Mutations in a minibinder designed against 6-carboxy-5,6,7,8-tetrahydropterin synthase

The target was 6-carboxy-5,6,7,8-tetrahydropterin synthase, with this sequence: MEMITCTRRVQFCAGHRVLRHEGKCAHPHGHNYVALFTATTDALDDVGRVIDFSVLKDKLGGWIEKNWDHGFIYFDEDEDMRNIFTEGAIDRWKAFAMPSNPTAENMAHFLLHEVAPFVLAGSGVKVIEVRLWETENCYATARLESCGLIPVE

The starting binder had this sequence: MLTYENMTDKQREQYVALKIFMAYLVKKYGWTIDEAEDLALQMIIEAGDEDIHFTLEEVDEAMN

Predicted structure:
């Protein structure tokens, strides 16, 4: 059975710190990320689209612009980061606490399972894959298990 | 006047990494937001294309 998808690219810049073994932390680091959101629908719209690409930009890109872009991403169990960001009301410097270490893998997972369903609720459109480039050479991919029959090309 | 809008891609990476540094100076050492940001921007200009590396322990040592 053919599945028709479309993909929207969203670029953003964010800093992050990963909590390592025994509470040791890596140096803070910044990346110019590229997220590729692959979406599908059960029925194309009346002009033959999965969804208008501008809607994907507005909803997925809008969430990233508000929460991650130009910001700092940390694991909510990283006590040093929590102490620095949660008790200092520093509205000027955007920070986002993730429920897991903010590796590219976990960030892609979070976008796929938490963000996309939230911002696309009621649209009839589902993101089935997020590919997150951390550098021009490195990416991580999160993909819905129900879409494991997608042909490998 | 280096701003986020006129930064290079590398400078933006450096800047977002330095947010923890700026927040730490404000929170622990009572700096103003503007003072912390001015120092971070100076560090970015002086670093050029190099990564900026620090630990919170190194910041504490420099302040003591």
């Amino acid at each position: 059975m053919e599945m028709i998808t479309c993909t929207r690219r969203v670029q953003f810049c964010a800093g992050h710190r990963v909590l390592r073994h025994e509470g040791k932390c890596a140096h803070p680091h910044g990346h110019n990320y590229v997220a590729l959101f692959t979406a599908t629908t059960d029925a194309l719209d009346d002009v033959g689209r999965v969804i208008d690409f501008s809607v994907l930009k507005d909803k997925l890109g809008g969430w990233i612009e508000k929460n991650w872009d130009h910001g700092f991403i940390y694991f909510d169990e990283d006590e040093d980061m929590r102490n620095i960001f949660t008790e200092g009301a520093i509205d000027r410097w955007k920070a986002f606490a993730m429920p897991s270490n903010p590796t590219a893998e976990n960030m892609a997972h979070f976008l796929l399972h938490e963000v996309a369903p939230f911002v696309l609720a009621g649209s009839g459109v589902k993101v089935i894959e997020v590919r997150l480039w951390e550098t021009e050479n490195c990416y991580a991919t999160a993909r819905l298990e129900s879409c494991g029959l997608i042909p490998v090309e | 006047m280096l701003t986020y809008e006129n930064m290079t891609d590398k400078q933006r990476e450096q800047y977002v990494a330095l947010k923890i540094f700026m927040a730490y100076l404000v929170k622990k050492y009572g700096w103003t937001i503007d003072e912390a940001e001015d120092l971070a921007l100076q560090m970015i200009i002086e670093a050029g294309d190099e990564d900026i590396h620090f630990t919170l322990e190194e910041v504490d040592e420099a302040m003591n």

Nothing was measured in the laboratory, and every structure and outcome below was a computer prediction.

The first step mutated Ile33 to Val in the binder's second helix, and the variant ranked about level with its parent, the best design so far. Isoleucine had rested against Arg92 and Trp93 in a target loop, and valine reached both despite being one carbon smaller. That carbon apparently contributed little, and the starting design remained the parent.

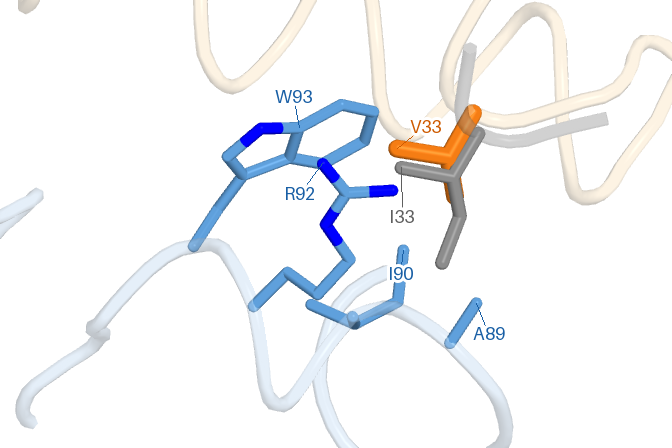
Ile33 to Val, with the old side chain in gray, the new one in orange, and target residues Ala89, Ile90, Arg92 and Trp93 in blue. In every panel, a dashed line is a polar contact in that particular model; only those that persist from model to model count as bonds in the text.

The second step combined Ile20 to Lys with Ile33 to Trp and ranked far lower. In the binder's first helix, Ile20 had occupied a hydrophobic patch formed by target Pro28, Phe72, Met81, Ile84 and Phe85. The variant could not be placed reliably on the target, so its contacts were unknown. Burying a charged lysine in that patch would probably be costly, but crowding by the tryptophan could also have contributed. Neither mutation was kept.

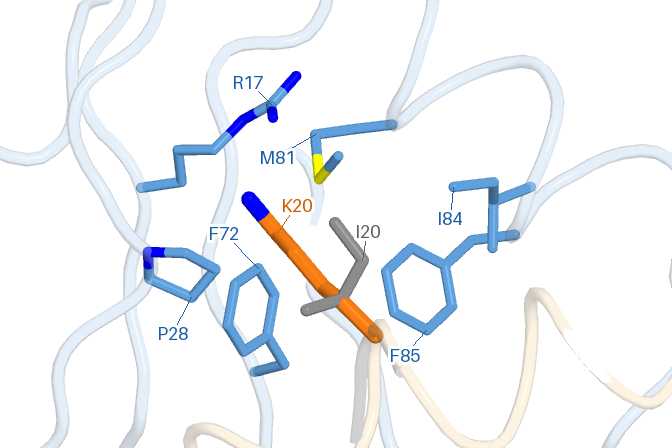
Ile20 to Lys, with the variant superimposed on the parent's pose near target Pro28, Phe72, Met81, Ile84 and Phe85.

Mutating Phe54 to Asp, in the loop before the binder's third helix, lowered the ranking. The phenylalanine had lain against target Pro28 while its backbone formed a hydrogen bond to target His27. Aspartate made no lasting contact, plausibly because a small, charged group suited the nonpolar proline ring poorly. Binder Glu57 now met target His27, and binder Asp60 formed a salt bridge with target Arg17, but these gains did not rescue the variant.

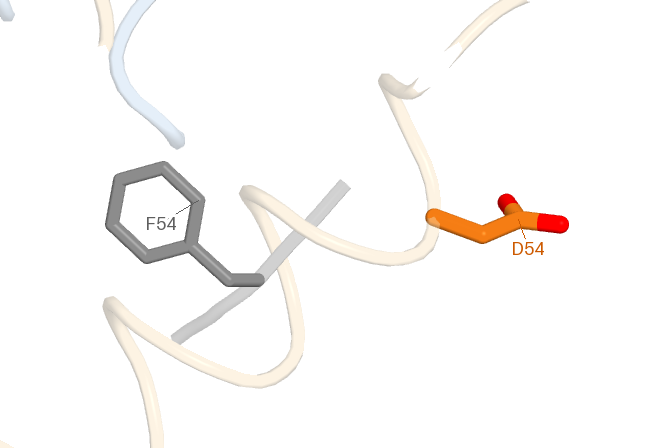
Phe54 to Asp, with the old binder superimposed on the new pose and no target residue near enough to draw.

With Lys27 to Asn, in the first helix, the ranking hardly moved. Lysine had lain along Asn83 and Ile84 of a target helix and hydrogen-bonded to the backbone of Asn83. Asparagine bonded to the backbone of target Ile84 instead, so one polar contact may have replaced another. The salt bridge from binder Asp34 to target Arg92 also disappeared without evident cost. The parent kept Lys27.

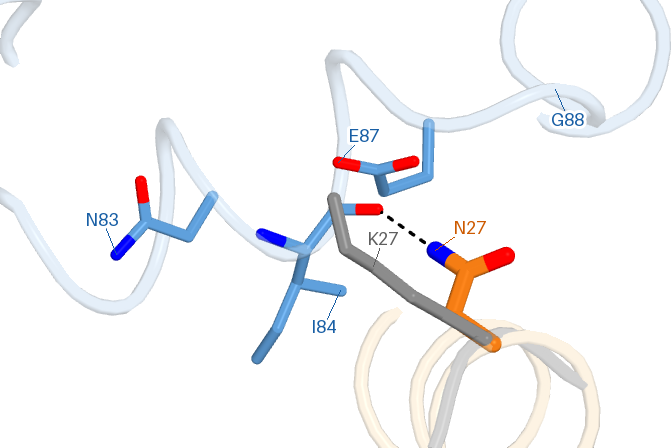
Lys27 to Asn beside target Asn83, Ile84, Glu87 and Gly88.

The next step, Asp34 to Glu in the second helix, also ranked about the same and was not adopted. Aspartate had formed a salt bridge with target Arg92, whereas the longer glutamate only grazed it. This particular bridge again seemed dispensable, perhaps because binder Glu37 also paired with that arginine.

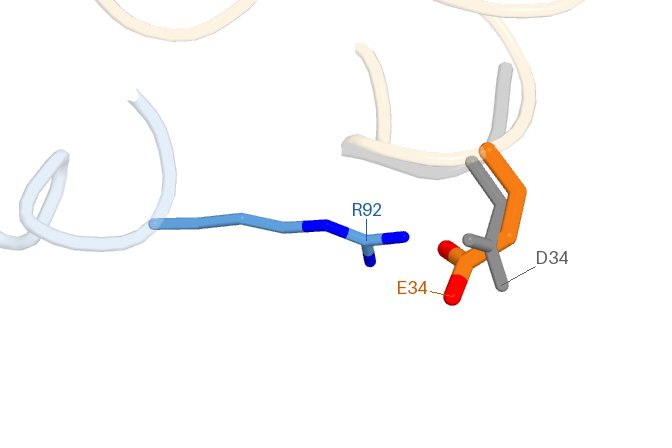
Asp34 to Glu, shown with target Arg92.

A variant carrying Met22 to Tyr in the first helix ranked lower than the parent. Both side chains leaned on target Trp93, so the contacts did not explain the difference. Flexible methionine may have fitted the indole surface more easily than a rigid ring could, and it was retained.

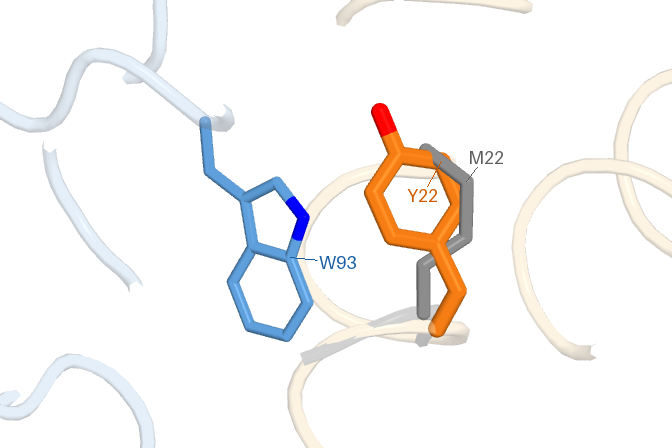
Met22 to Tyr next to target Trp93.

Ile33 to Glu and Phe54 to Tyr, made together, ranked higher and gave a new parent. Glu33 preserved the packing against target Arg92 and Trp93 and added a salt bridge to the arginine. Tyr54 still covered target Pro28, although the backbone hydrogen bond to target His27 was absent from this model. Binder Thr55 and Leu56 gained contacts with target His27 and Asp80, respectively, while some packing against target Asn32, Asn83 and Ile84 was lost. The new charge pair was a plausible benefit, but this step could not apportion credit between the mutations.

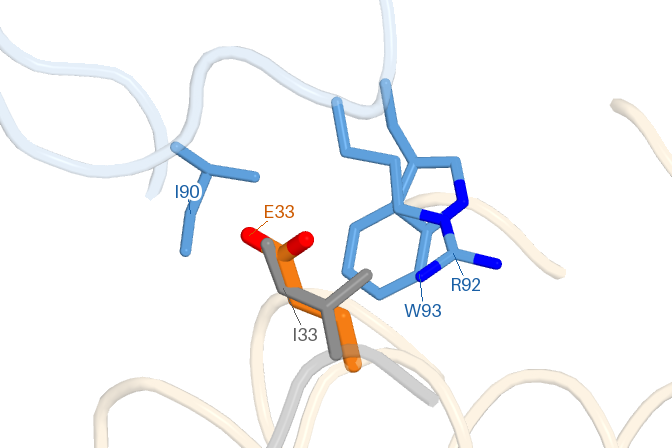
Ile33 to Glu among target Ile90, Arg92 and Trp93.

On this parent, Glu33 to Arg ranked lower and was discarded. Arginine still lay against target Arg92 and Trp93, but the salt bridge was gone, as was the contact between binder Thr55 and target His27. Replacing an attractive charge pair with neighboring positive charges probably accounted for the decline, suggesting that the glutamate was useful in its own right.

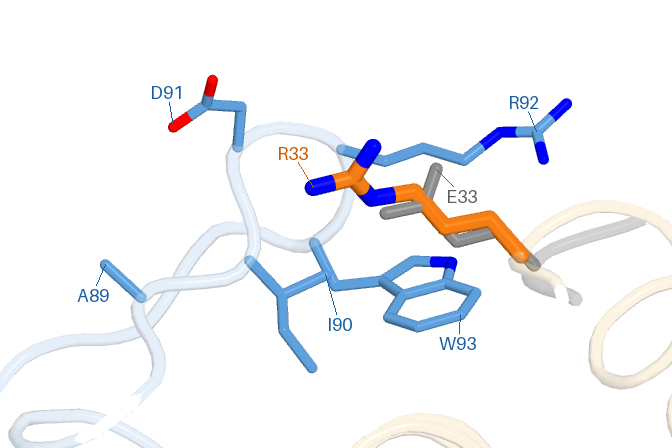
Glu33 to Arg alongside the target segment from Ala89 to Trp93.

The ranking also fell with Val26 to Ile in the first helix. Either residue packed against target Trp93, and the differences lay elsewhere. Binder Asp9 and Lys19 gained contacts with target Asn32 and Phe72, while binder Thr55 and Leu56 parted from target His27 and Asp80. The extra bulk may have nudged the binder across the surface, though these mixed changes offered no firm explanation. Val26 stayed.

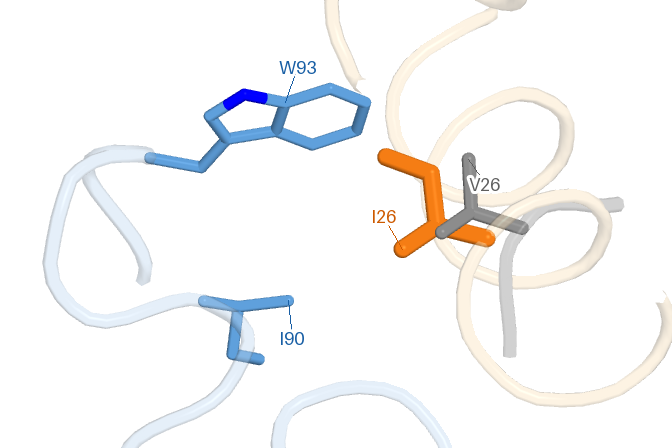
Val26 to Ile near target Ile90 and Trp93.

A step pairing Lys27 to Leu with Glu33 to Met ranked far lower. Leucine touched target Ile84 but could not reproduce the lysine's hydrogen bond to the backbone of target Asn83. Methionine spread over target Ile90, Arg92 and Trp93 without a salt bridge. Binder Lys19, Ala23 and Thr55 also lost contacts. Added hydrophobic surface seemed a poor exchange for the polar interactions, although the share of each mutation was unknown, and both were dropped.

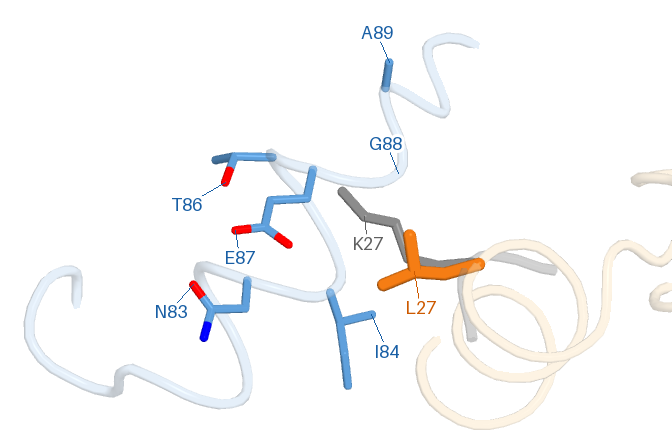
Lys27 to Leu with nearby target residues, including Asn83, Ile84 and Glu87.

Changing Ala23 to Gly gave a lower-ranking design, which was set aside. The alanine, in the first helix, had nestled among target Phe85, Ile90 and Trp93, whereas glycine only brushed target Ile84, Ile90 and Trp93. Removing the methyl group probably left a gap in the hydrophobic packing, and the flexibility of glycine may also have loosened the helix.

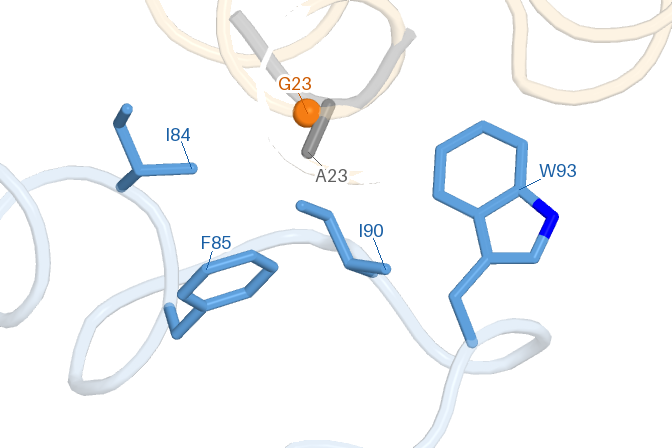
Ala23 to Gly amid target Ile84, Phe85, Ile90 and Trp93.

Val26 to Glu ranked far below the parent and was not carried forward. Glutamate kept the valine's contact with target Trp93 and even formed a salt bridge with target Arg92. However, binder Asp34 lost its bridge to that arginine, binder Glu33 left target Trp93, and binder Ala23 left target Phe85. Another carboxylate may have competed for an arginine already well supplied with partners while disturbing the nonpolar packing nearby.

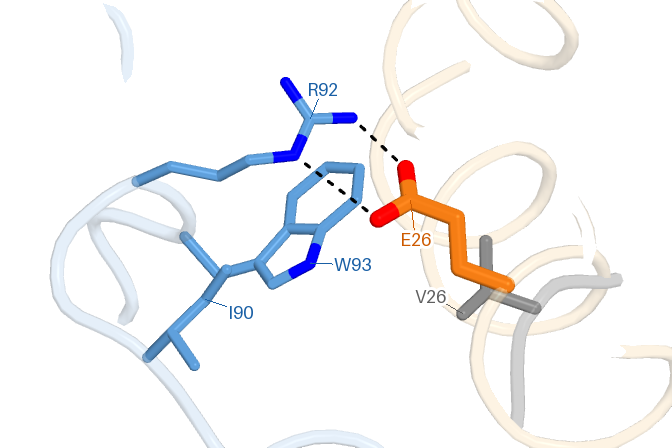
Val26 to Glu, drawn with target Ile90, Arg92 and Trp93.

Shortening Glu33 to Asp lowered the ranking, and the parent was unchanged. Aspartate stayed against target Arg92 and Trp93 and hydrogen-bonded to the tryptophan, but it made no salt bridge. Binder Lys27 gained packing, while Lys19, Thr55 and Leu56 lost some. Negative charge alone seemed insufficient here, and the longer reach of glutamate probably allowed it to pair with the arginine.

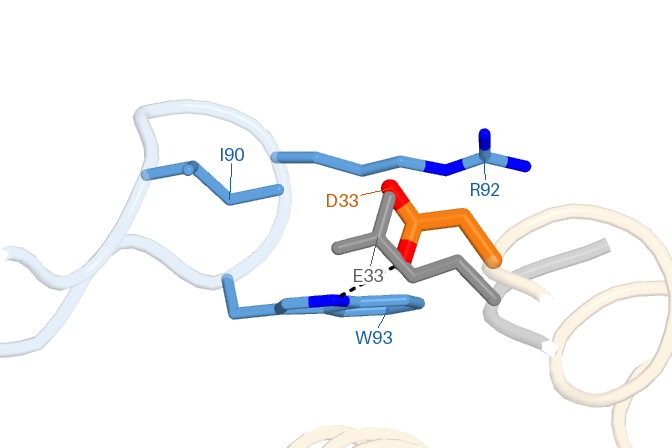
Glu33 to Asp beside target Ile90, Arg92 and Trp93.

The step from Ile20 to Pro ranked far higher, and the variant became the parent. Proline contacted target Phe72, Met81 and Phe85, just as isoleucine had. Binder Lys27 and Leu56 both gained packing against target Ile84, while binder Ala23 and Thr55 lost touch with target Phe85 and His27. Proline often disrupts helices because it lacks a backbone amide hydrogen. Here its compact ring, or a slight bend in the first helix, may have seated the binder better, but the contacts alone did not account for so large a gain.

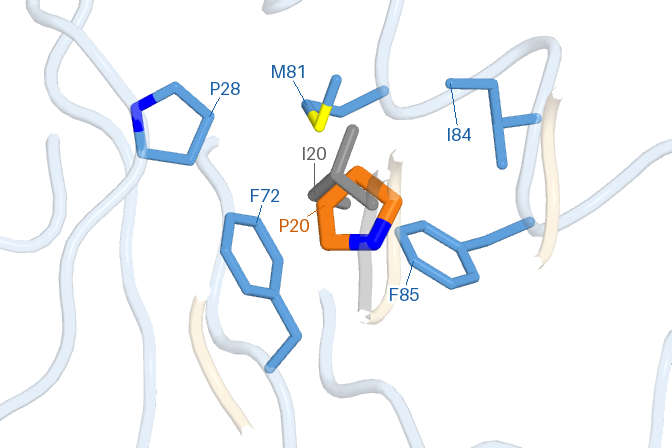
Ile20 to Pro facing target Pro28, Phe72, Met81, Ile84 and Phe85.

When Glu13 to Asp was combined with Thr55 to Val, the design ranked far lower. Glu13, in the first helix, had lain along Gly30, His31 and Asn32 of a target strand, hydrogen-bonding to both the backbone and side chain of Asn32. Thr55, in a binder loop, had only skimmed target His27. No dependable arrangement of the complex emerged for the variant. Aspartate may have been too short to maintain the hydrogen bonds, but its effect was not isolated, and neither mutation was retained.

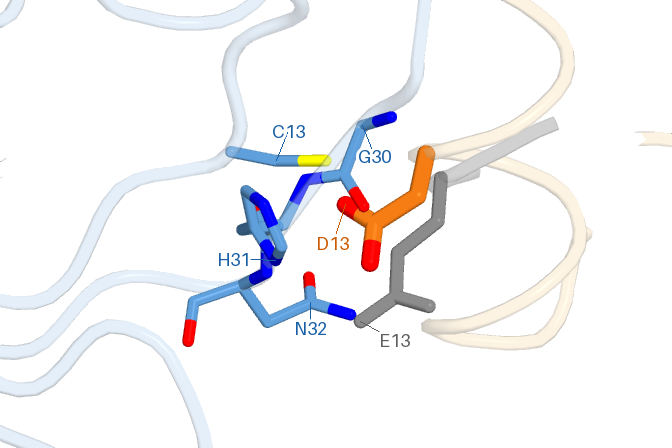
Glu13 to Asp, with the variant overlaid on the parent's pose beside target Cys13, Gly30, His31 and Asn32.

Lys19 to Ile, in the first helix, ranked higher and was carried forward. Lysine had hydrogen-bonded to the backbone of target His70 and touched target His70, Gly71 and Trp93. Isoleucine gave up His70, kept Gly71 and Trp93, and reached target Phe72 and Phe85. A hydrogen bond to target Trp93 now came from binder Tyr15 in place of binder Glu37. In such aromatic surroundings, a branched hydrocarbon was probably worth more than the lysine's hydrogen bond.

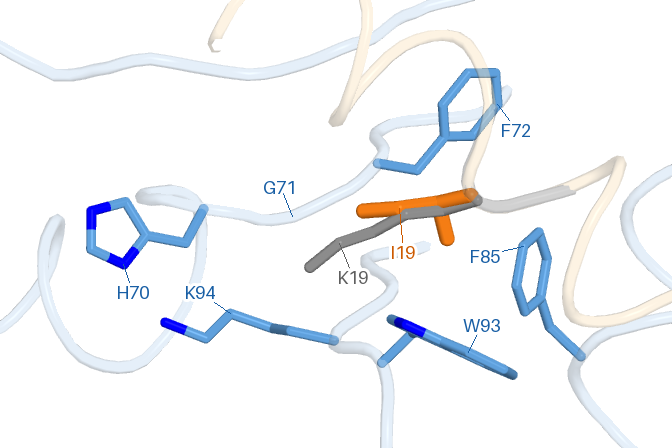
Lys19 to Ile among target His70, Gly71, Phe72, Phe85 and Trp93.

Glu33 to Pro together with Leu56 to Phe left the ranking essentially unchanged, so the parent stood. Proline remained against target Arg92 and Trp93 without the salt bridge. In the third helix, phenylalanine kept the leucine's contacts with target Asp80 and Ile84 and added target Met81. Binder Tyr54 lost its backbone hydrogen bond to target His27, which had reappeared in the parent. The added packing may have offset these losses, or the salt bridge may have mattered less in this background.

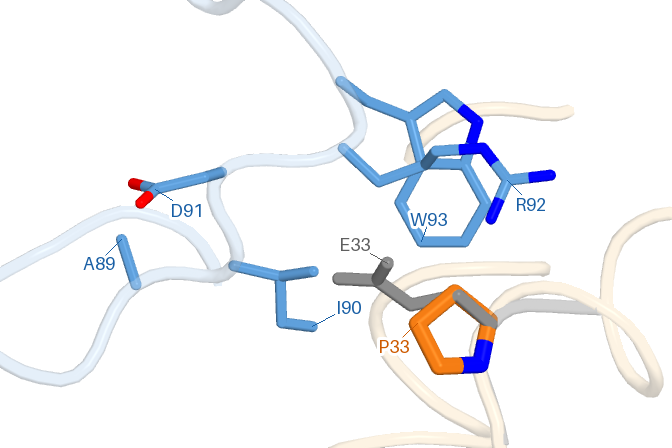
Glu33 to Pro next to the target loop from Ala89 to Trp93.

The best design overall carried Lys19 to Ile, Ile20 to Pro, Ile33 to Glu and Phe54 to Tyr. It ranked far higher than the starting binder, and its interface was predicted with confidence. Its sequence was: MLTYENMTDKQREQYVALIPFMAYLVKKYGWTEDEAEDLALQMIIEAGDEDIHYTLEEVDEAMN

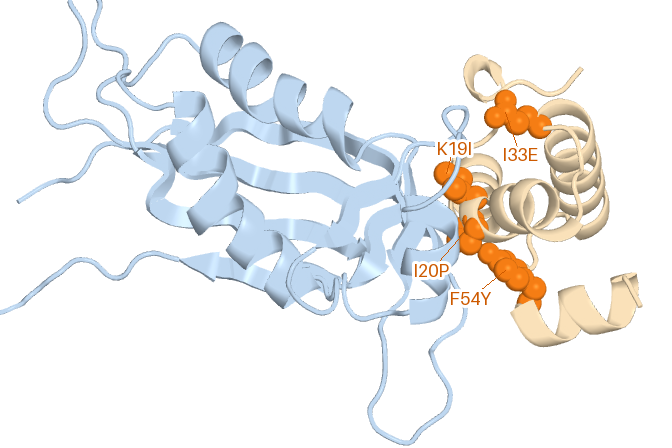
The whole final complex, with the target in pale blue, the binder in pale orange, and side chains that differ from the start as orange spheres.

Overall, the predictions favored a first helix that presented compact, nonpolar side chains to the target surface around Phe72, Met81, Phe85 and Trp93. On the binder, that meant isoleucine at 19, proline at 20, methionine at 22, alanine at 23 and valine at 26. Binder Val16 extended this face toward target Cys13 and His70, although it was never varied. Outside the helix, the preferred designs placed an aromatic residue at binder position 54 against target Pro28 and a hydrophobic one at 56 against target Ile84.

Around this core, the favored designs kept polar side chains with enough reach: binder Glu13 for target Asn32, binder Glu33 for target Arg92, and a hydrogen-bond donor at binder position 27 for the target backbone near Asn83. The case for Glu13 rested on its contacts and a paired mutation, and Glu33 proved replaceable in one combination. The predictions disfavored tyrosine at binder position 22, glycine at 23, extra bulk or negative charge at 26, arginine or aspartate at 33, and aspartate at 54. Less certainly, because each was tested alongside another mutation, they also argued against lysine at 20, aspartate at 13, leucine at 27, and tryptophan or methionine at 33.